# Side-chain swaps in a nanobody against a DUF7768 protein

The target is a DUF7768 domain-containing protein from Eubacteriales, possibly just one domain of it.

Target sequence: MKRPWAYVCATNDTNSKTLRGYCRTIFQCGYVPVCPRLQDGQFIVLENPDERHAFNEILRDKLLRCTVLVVCGKHSDATTNAEVGLAKKYSKVLTTLDGVLQAAEKGEILTD

Starting nanobody, numbered sequentially along the chain: EVQLVESGGGLVQAGGSLRLSCVASGISAGNLAAAWYRQPPGNERDWVATIVARNINYADSVKGRFTVSRDNAKNTLYLQMNSLEPEDTATYYCWDQLRDIWGQGTLVTVSS

The two are predicted to dock like this:
């Protein structure tokens, strides 16, 4: 059974522990969580402008490869708004953590 | 504001049973990604069980003796503990994985 890829969309001030909790929950609900900040950010020096540009390209590419975007947390910022905009532009399944949990309670996976 | 409050702890003889409750406020229990942890005296917190939608997992040390459940009408998570042993003596906490919120704990003492 192939798990769909779900992009973890969270505000920039969300710390790593919280991001891991989001990823853990999304995994437990039957998805592959994709969180470039938690995963790729471990080896990219964001203070270097060239590396920051590469990171943004990686993030966009991974987002576009996901079938689902999950808005995590109660707050939004410029980053989450831009990522939601991309999800809408490319017709991704757009949901929240509550939506993921409610679908999982019914034994369902949110896919295209 | 999300709050979790545990209750139901107490003194019980080995072989006995207890049911712990974790009452949620500020959130529906159906939207919790929740876990039970315990802290034996003088030790670190140990994972006991997780309930995320239909995904339920137990630590090997409690599997077959403990059961976790959720009652959405009462907005409460339960930990049913059977065949209790002195090694189960600990303060038991419920934890909201998504918000990193802990309850205050409820003490369980199992006498031989």
């Amino acid at each position: 059974m192939k798990r769909p890829w779900a992009y973890v969309c969270a505000t920039n001030d969300t710390n790593s522990k919280t991001l891991r909790g989001y990823c853990r929950t999304i995994f437990q609900c039957g998805y592959v969580p994709v969180c470039p900040r938690l995963q790729d950010g471990q080896f990219i020096v964001l203070e270097n402008p060239d590396e920051r540009h590469a990171f943004n390209e990686i993030l966009r590419d991974k987002l576009l490869r996901c079938t689902v975007l999950v808005v995590c947390g109660k707050h939004s910022d410029a980053t989450t708004n831009a990522e939601v905009g991309l999800a809408k532009k490319y017709s991704k399944v757009l949901t929240t953590l509550d939506g993921v949990l409610q679908a999982a309670e019914k034994g369902e996976i949110l896919t295209d | 504001e999300v709050q979790l409050v545990e209750s139901g702890g107490g003194l019980v003889q080995a072989g006995g049973s207890l049911r712990l409750s974790c009452v949620a406020s500020g959130i529906s229990a159906g939207n919790l990604a929740a876990a039970w942890y315990r802290q034996p005296p003088g030790n670190e917190r140990d994972w006991v069980a997780t309930i995320v939608a239909r995904n339920i997992n137990y630590a090997d040390s409690v599997k077959g003796r403990f059961t976790v459940s959720r009652d959405n009408a009462k907005n409460t998570l339960y930990l049913q503990m059977n065949s209790l042993e002195p090694e189960d003596t600990a303060t038991y906490y419920c934890w909201d994985q998504l918000r990193d919120i802990w309850g205050q704990g409820t003490l369980v003492t199992v006498s031989s």

Every structure and every effect on binding described here is a computed prediction, and none comes from an experiment.

## Mutant 1: R99W

R99, in the nanobody's CDR3, only grazes the target's D98. Replacing it with tryptophan is predicted to weaken binding severely, and the mutant cannot be placed on the target with confidence. So slight a contact hardly explains the loss. The arginine may offer a useful positive charge near the aspartate, or the indole may be too bulky for the loop.

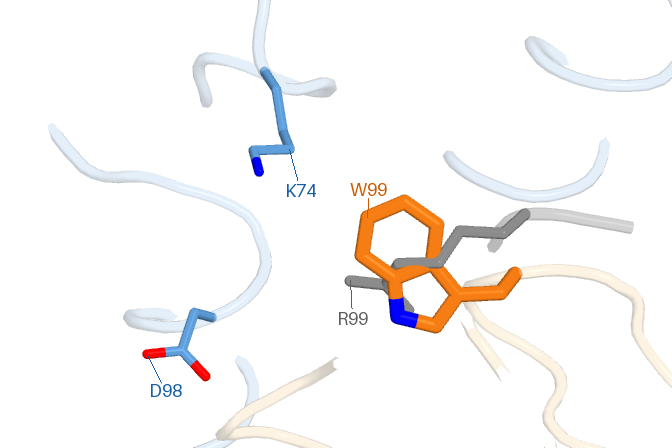
R99W near the target's K74 and D98, with the old side chain in gray, the new one in orange and target residues in blue. Throughout, dashed lines are the polar contacts of just the one model drawn; the text counts only contacts that most of the models share.

## Mutant 2: V52I

In CDR2, V52 rests against the target's Q28, and isoleucine lengthens it by one carbon. Conservative as it looks, the swap is computed to be highly unfavorable. No reliable binding mode emerges, so the cause is a matter of inference, but the valine may already fill the space available beside this target helix.

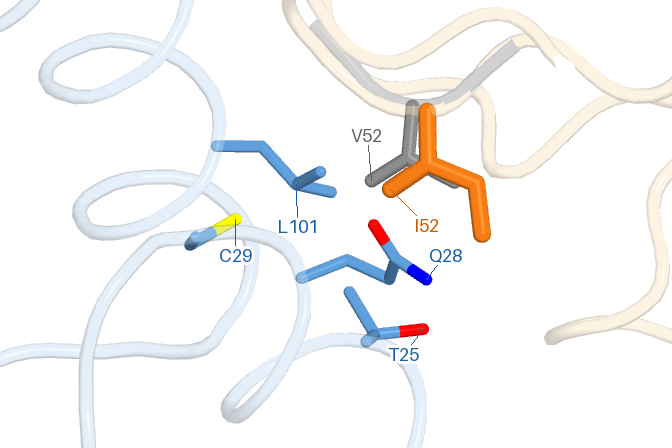
V52I with the target's T25, Q28, C29 and L101.

## Mutant 3: N55R

N55, further along CDR2, also lies against the target's Q28. Putting arginine here is expected to hurt badly, and the position of the nanobody becomes uncertain. A short, neutral amide plausibly suits this close approach better than a long, charged side chain.

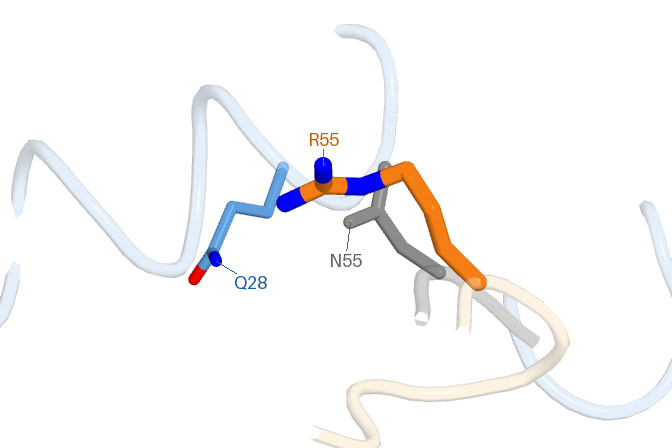
N55R beside the target's Q28.

## Mutant 4: R54P

The CDR2 residue R54 hydrogen-bonds to the backbone of the target's E105 and lies along E105, K106 and G107, where a helix gives way to a loop. With proline in its place, binding is predicted to be far weaker, and no convincing complex forms. Proline has neither the reach nor the hydrogen-bond donors of arginine, and its ring may also distort CDR2.

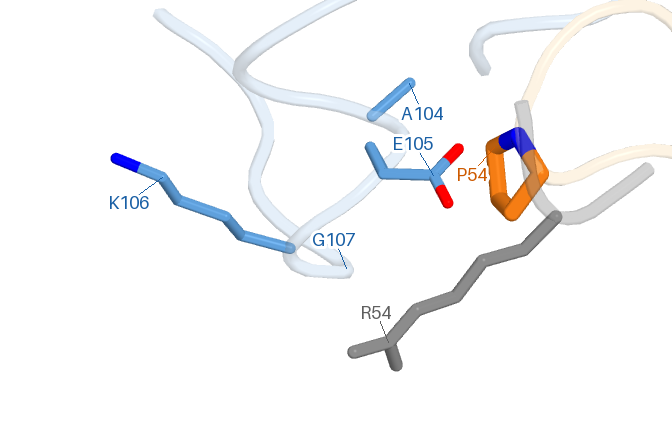
R54P laid onto the parent's pose, with target residues A104 through G107.

## Mutant 5: A53S

Next door, the nanobody's A53 sits against A104 and E105 of the target. Serine adds just a hydroxyl, and that addition is computed to be strongly unfavorable. The model no longer settles on a trustworthy orientation. My guess is that the methyl occupies a snug spot where a hydroxyl would shed its water without finding a partner.

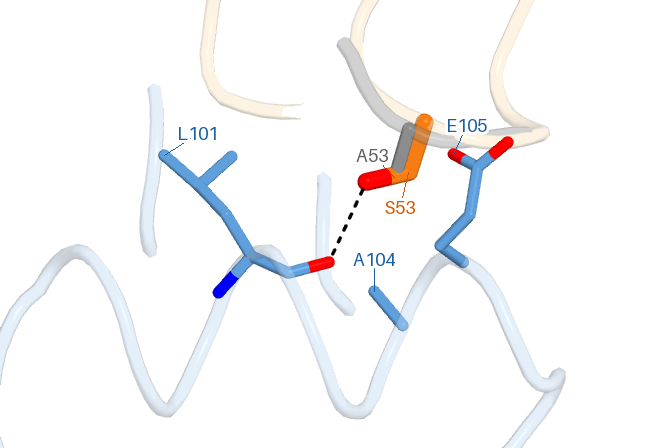
A53S among the target's L101, A104 and E105.

## Mutant 6: N31Y

N31 in CDR1 touches the target's D98 and makes a hydrogen bond with its Q102. A tyrosine here is expected to hurt a great deal, leaving the docking unresolved. Tyrosine can form hydrogen bonds too, but its hydroxyl sits much farther from the backbone, so it probably cannot stand in for the compact amide.

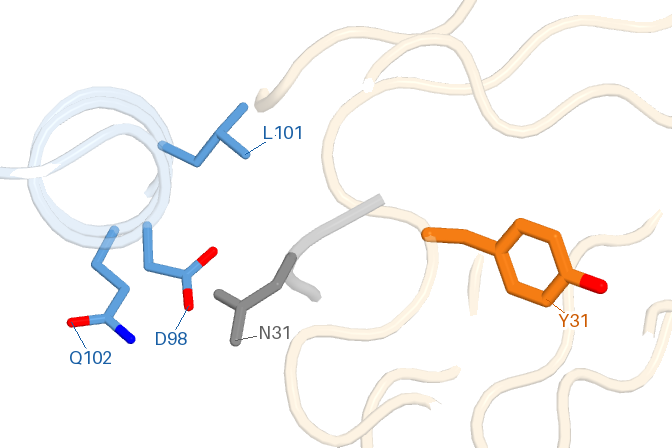
N31Y superimposed on the parent's pose, near the target's D98, L101 and Q102.

## Mutant 7: R54Y

This swap puts an aromatic ring in place of R54, the nanobody arginine that runs along the target's E105 to G107 and bonds to the E105 backbone. It is predicted to weaken binding sharply, with no dependable placement. Tyrosine supplies bulk, but the site seems to call for a flexible, positive donor, which would suit both a glutamate and the free carbonyls at the end of a helix.

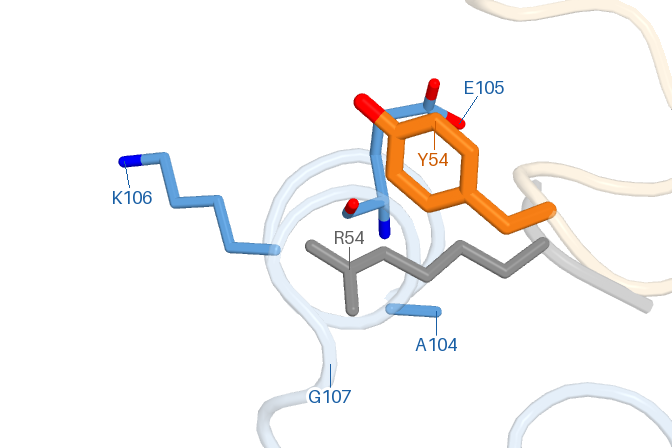
R54Y overlaid on the parent's pose, alongside the target's A104, E105, K106 and G107.

## Mutant 8: A33H

A33 of CDR1 contacts the target's T25 with nothing more than a methyl group. Histidine at this position is computed to be very unfavorable, and the resulting complex is too uncertain to read. Where alanine is already long enough to reach the target, an imidazole likely holds the two surfaces apart.

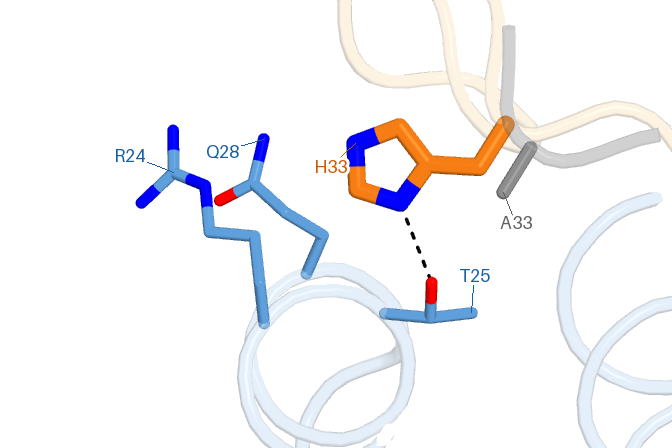
A33H facing the target's R24, T25 and Q28.

## Mutant 9: N55T

Here the nanobody's N55, which leans on the target's Q28, becomes threonine. The swap is expected to hurt, though less than arginine does, and again there is no credible model of the bound state. Being small and polar is apparently not enough, which suggests that the shape or amide group of asparagine matters.

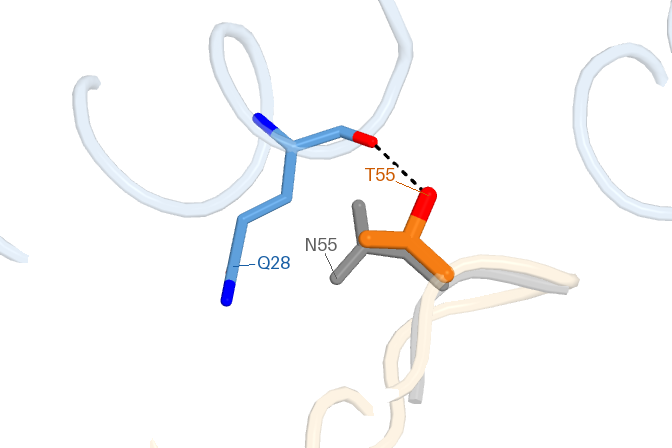
N55T next to the target's Q28.

## Mutant 10: T50I

T50, at the start of CDR2, makes only glancing contact with the target's Q28. Isoleucine keeps its branching but trades the hydroxyl for a larger hydrocarbon group. The prediction is for much weaker binding, without a well-defined complex. That marginal contact does not account for the result, and the threonine may matter more for shaping the nanobody's own surface.

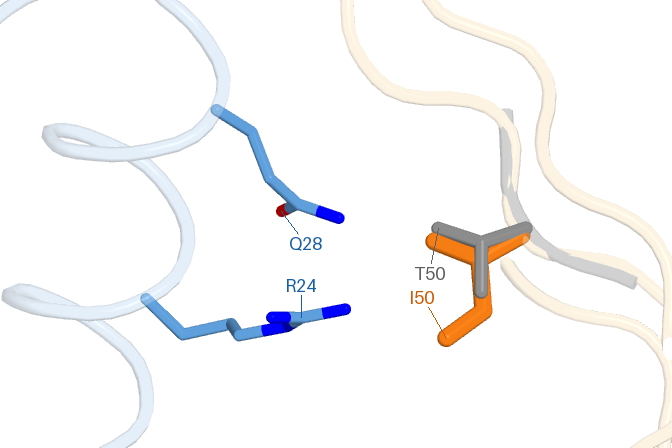
T50I set onto the parent's pose, with the target's R24 and Q28.

## Mutant 11: V52T

Threonine has nearly the shape of V52, the nanobody valine that meets the target's Q28, with a hydroxyl replacing one methyl. This swap is computed to be heavily unfavorable and yields no reliable docking. Taken with V52I, it suggests that the position needs both the size of valine and its nonpolar character.

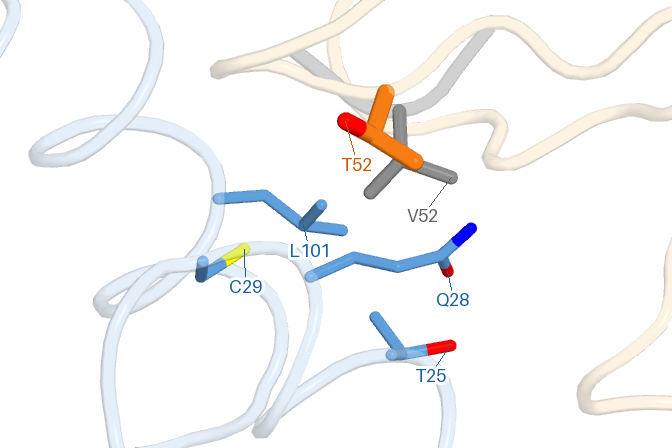
V52T placed on the parent's pose, amid the target's T25, Q28, C29 and L101.

## Mutant 12: L98I

L98 in CDR3 nestles against the target's Y22, T25 and L97, a largely hydrophobic patch spanning two helical segments. Changing it to its isomer, isoleucine, is predicted to strengthen binding, and this mutant becomes the parent sequence. I98 touches the same three residues, while the nanobody's A33 loses contact with T25. The contacts therefore do not explain the gain. Branching closer to the backbone may fit the patch better or steady the loop.

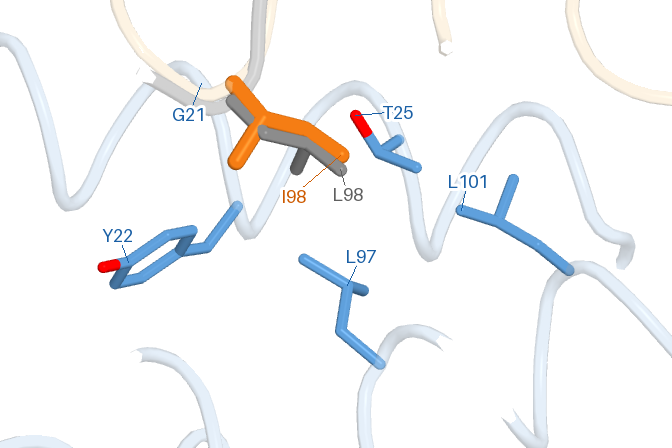
L98I with the target's G21, Y22, T25, L97 and L101.

## Mutant 13: N55R

In the new parent sequence, the nanobody's N55 hydrogen-bonds to the backbone of the target's Q28. Arginine, tried again on this background, is expected to hurt severely. Yet R55 keeps that bond, and its neighbor R54 even gains a backbone hydrogen bond to the target's E105, so no lost contact explains the drop. Accommodating a long cation beside another arginine may be costly, and with threonine also disfavored, asparagine looks like the better fit.

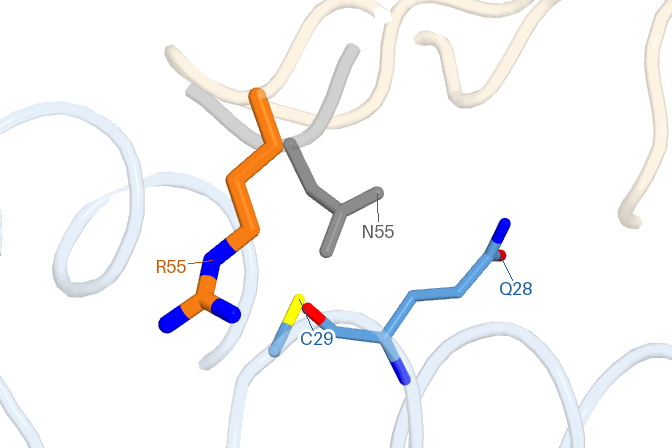
N55R near the target's Q28 and C29.

## Mutant 14: Q97S

Q97 in CDR3 lies against the target's R24 and hydrogen-bonds to both T25 and Q28. Shortening it to serine is computed to be deeply unfavorable, and the nanobody has no clear position on the target. A glutamine amide can donate and accept hydrogen bonds at some distance from the backbone, whereas serine is probably too short to bridge these partners.

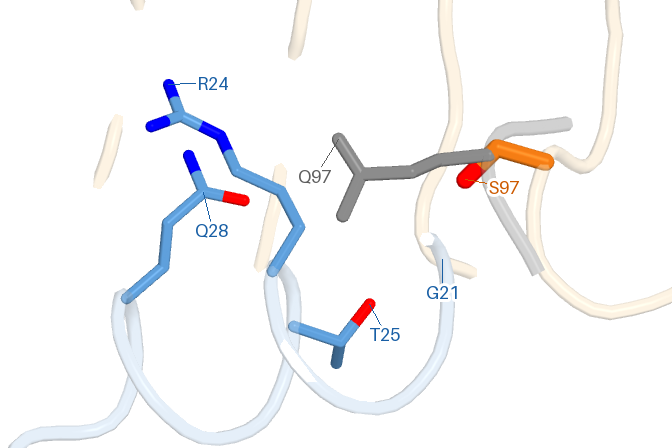
Q97S opposite the target's G21, R24, T25 and Q28.

## Mutant 15: R54L

Leucine now replaces the nanobody's R54, with its hydrogen bond to the target's E105 backbone and its contacts from E105 to G107. The swap is predicted to weaken binding, although the drop is smaller than those seen with proline or tyrosine. L54 still touches E105, but the hydrogen bond and the contacts with K106 and G107 are gone. Leucine seems to mimic the aliphatic stem of arginine, while all three replacements lack its charged tip.

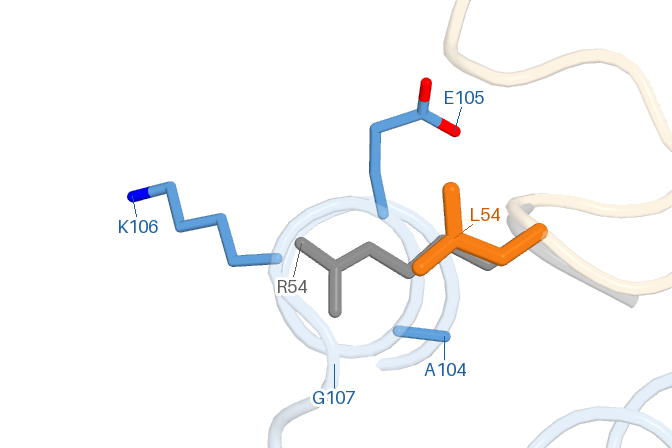
R54L alongside target residues A104 through G107.

## Mutant 16: N31L

Leucine is similar in size to N31, the CDR1 residue that touches the target's D98 and bonds to Q102, but it has no polar atoms in its side chain. The exchange is expected to hurt. L31 makes no consistent contact, and the interface shifts: the nanobody's A29 now meets D98, and its L32 meets L101 and Q102. Meanwhile in CDR3, Q97 loses the target's R24, and I98 loses Y22 and T25. Given the tyrosine result as well, the asparagine probably helps hold the whole nanobody in register.

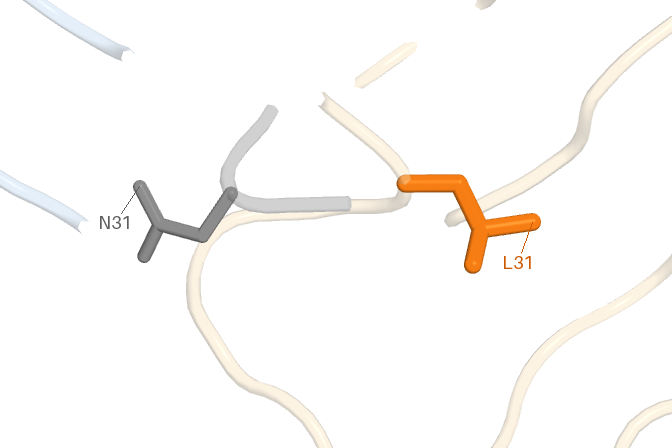
N31L with the parent laid onto the mutant's pose, where no target residue is close enough to be drawn.

## Mutant 17: Q97Y

This mutant enlarges the nanobody's Q97, which contacts the target's R24 and bonds to T25 and Q28, to tyrosine. The change is computed to be markedly unfavorable, and no persuasive complex results. Since a shorter and a bulkier hydroxyl-bearing residue both fare poorly, the site likely depends on the length and two-way hydrogen bonding of glutamine.

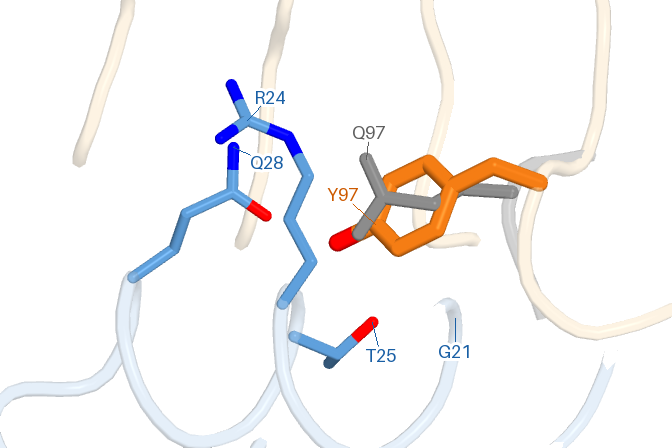
Q97Y superimposed on the parent's pose, with the target's G21, R24, T25 and Q28.

## Mutant 18: G30R

G30 in CDR1 has no side chain and merely brushes the target's L101. Introducing arginine is predicted to strengthen binding, and the swap is carried forward. R30 lies against the target's Q102, and the nanobody's A33 regains its contact with T25. No salt bridge appears, so the benefit may come from added contact surface, or from a loop that is less flexible without glycine. Unlike most of the other swaps, this one has no existing side-chain interaction to sacrifice.

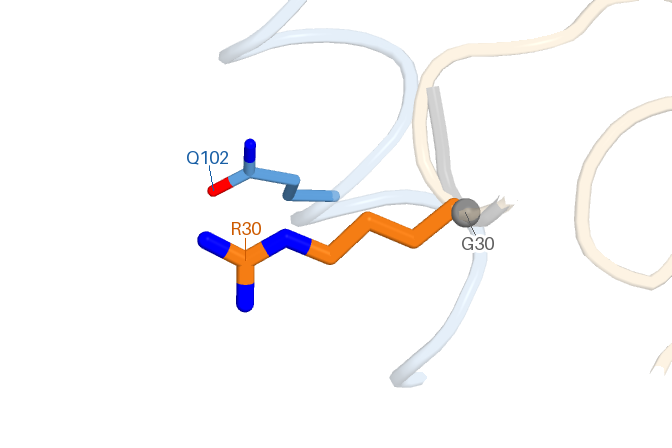
G30R beside the target's Q102.

## What this target wants from a binder

The best design is the starting nanobody with G30R/L98I. It is predicted to bind far more strongly than the start, although confidence in its modelled interface is only moderate.

Final sequence: EVQLVESGGGLVQAGGSLRLSCVASGISARNLAAAWYRQPPGNERDWVATIVARNINYADSVKGRFTVSRDNAKNTLYLQMNSLEPEDTATYYCWDQIRDIWGQGTLVTVSS

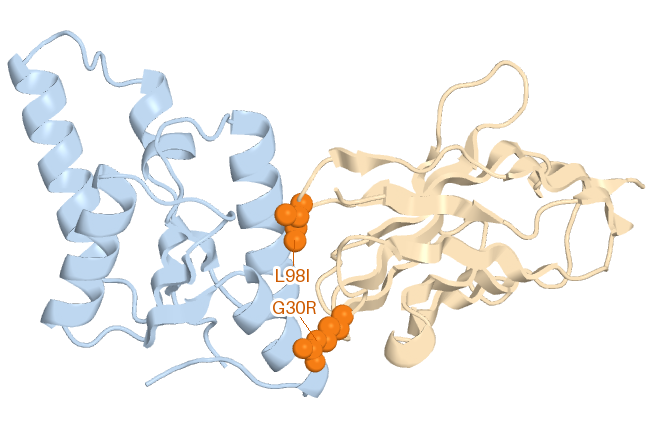
The final complex, with the target in pale blue, the nanobody in pale orange and the side chains at swapped positions 30 and 98 as orange spheres.

The predictions favor a binder that spans two helical stretches of the target, K17 to C29 and L97 to K106. In CDR3, that means a glutamine at 97 to hydrogen-bond with T25 and Q28, and a branched hydrophobe at 98, preferably isoleucine, against Y22, T25 and L97. In CDR1, they favor asparagine at 31 to bond with Q102, arginine at 30 to lie against it, and a small alanine at 33 facing T25.

In CDR2, the preference is for compact nonpolar residues, V52 against the target's Q28 and A53 against A104 and E105. These are followed by R54, which in the final model bonds to the backbone of both E105 and K106, and by N55, which bonds to the backbone of Q28. Two salt bridges complete the interface, from the nanobody's D100 to the target's K17 and from framework R70 to the target's E105, though neither is tested by a swap.

The changes to avoid, by these predictions, are extra bulk at binder positions 33 and 52, hydroxyls at 52 and 53, and the loss of the amides at 31, 55 and 97 or the arginine at 54. Every aromatic ring introduced is disfavored, and even the lightly touching T50 and R99 are best kept. The computed gains come from reshaping a hydrophobic contact and adding a side chain where there is none, with the hydrogen-bonding residues left in place.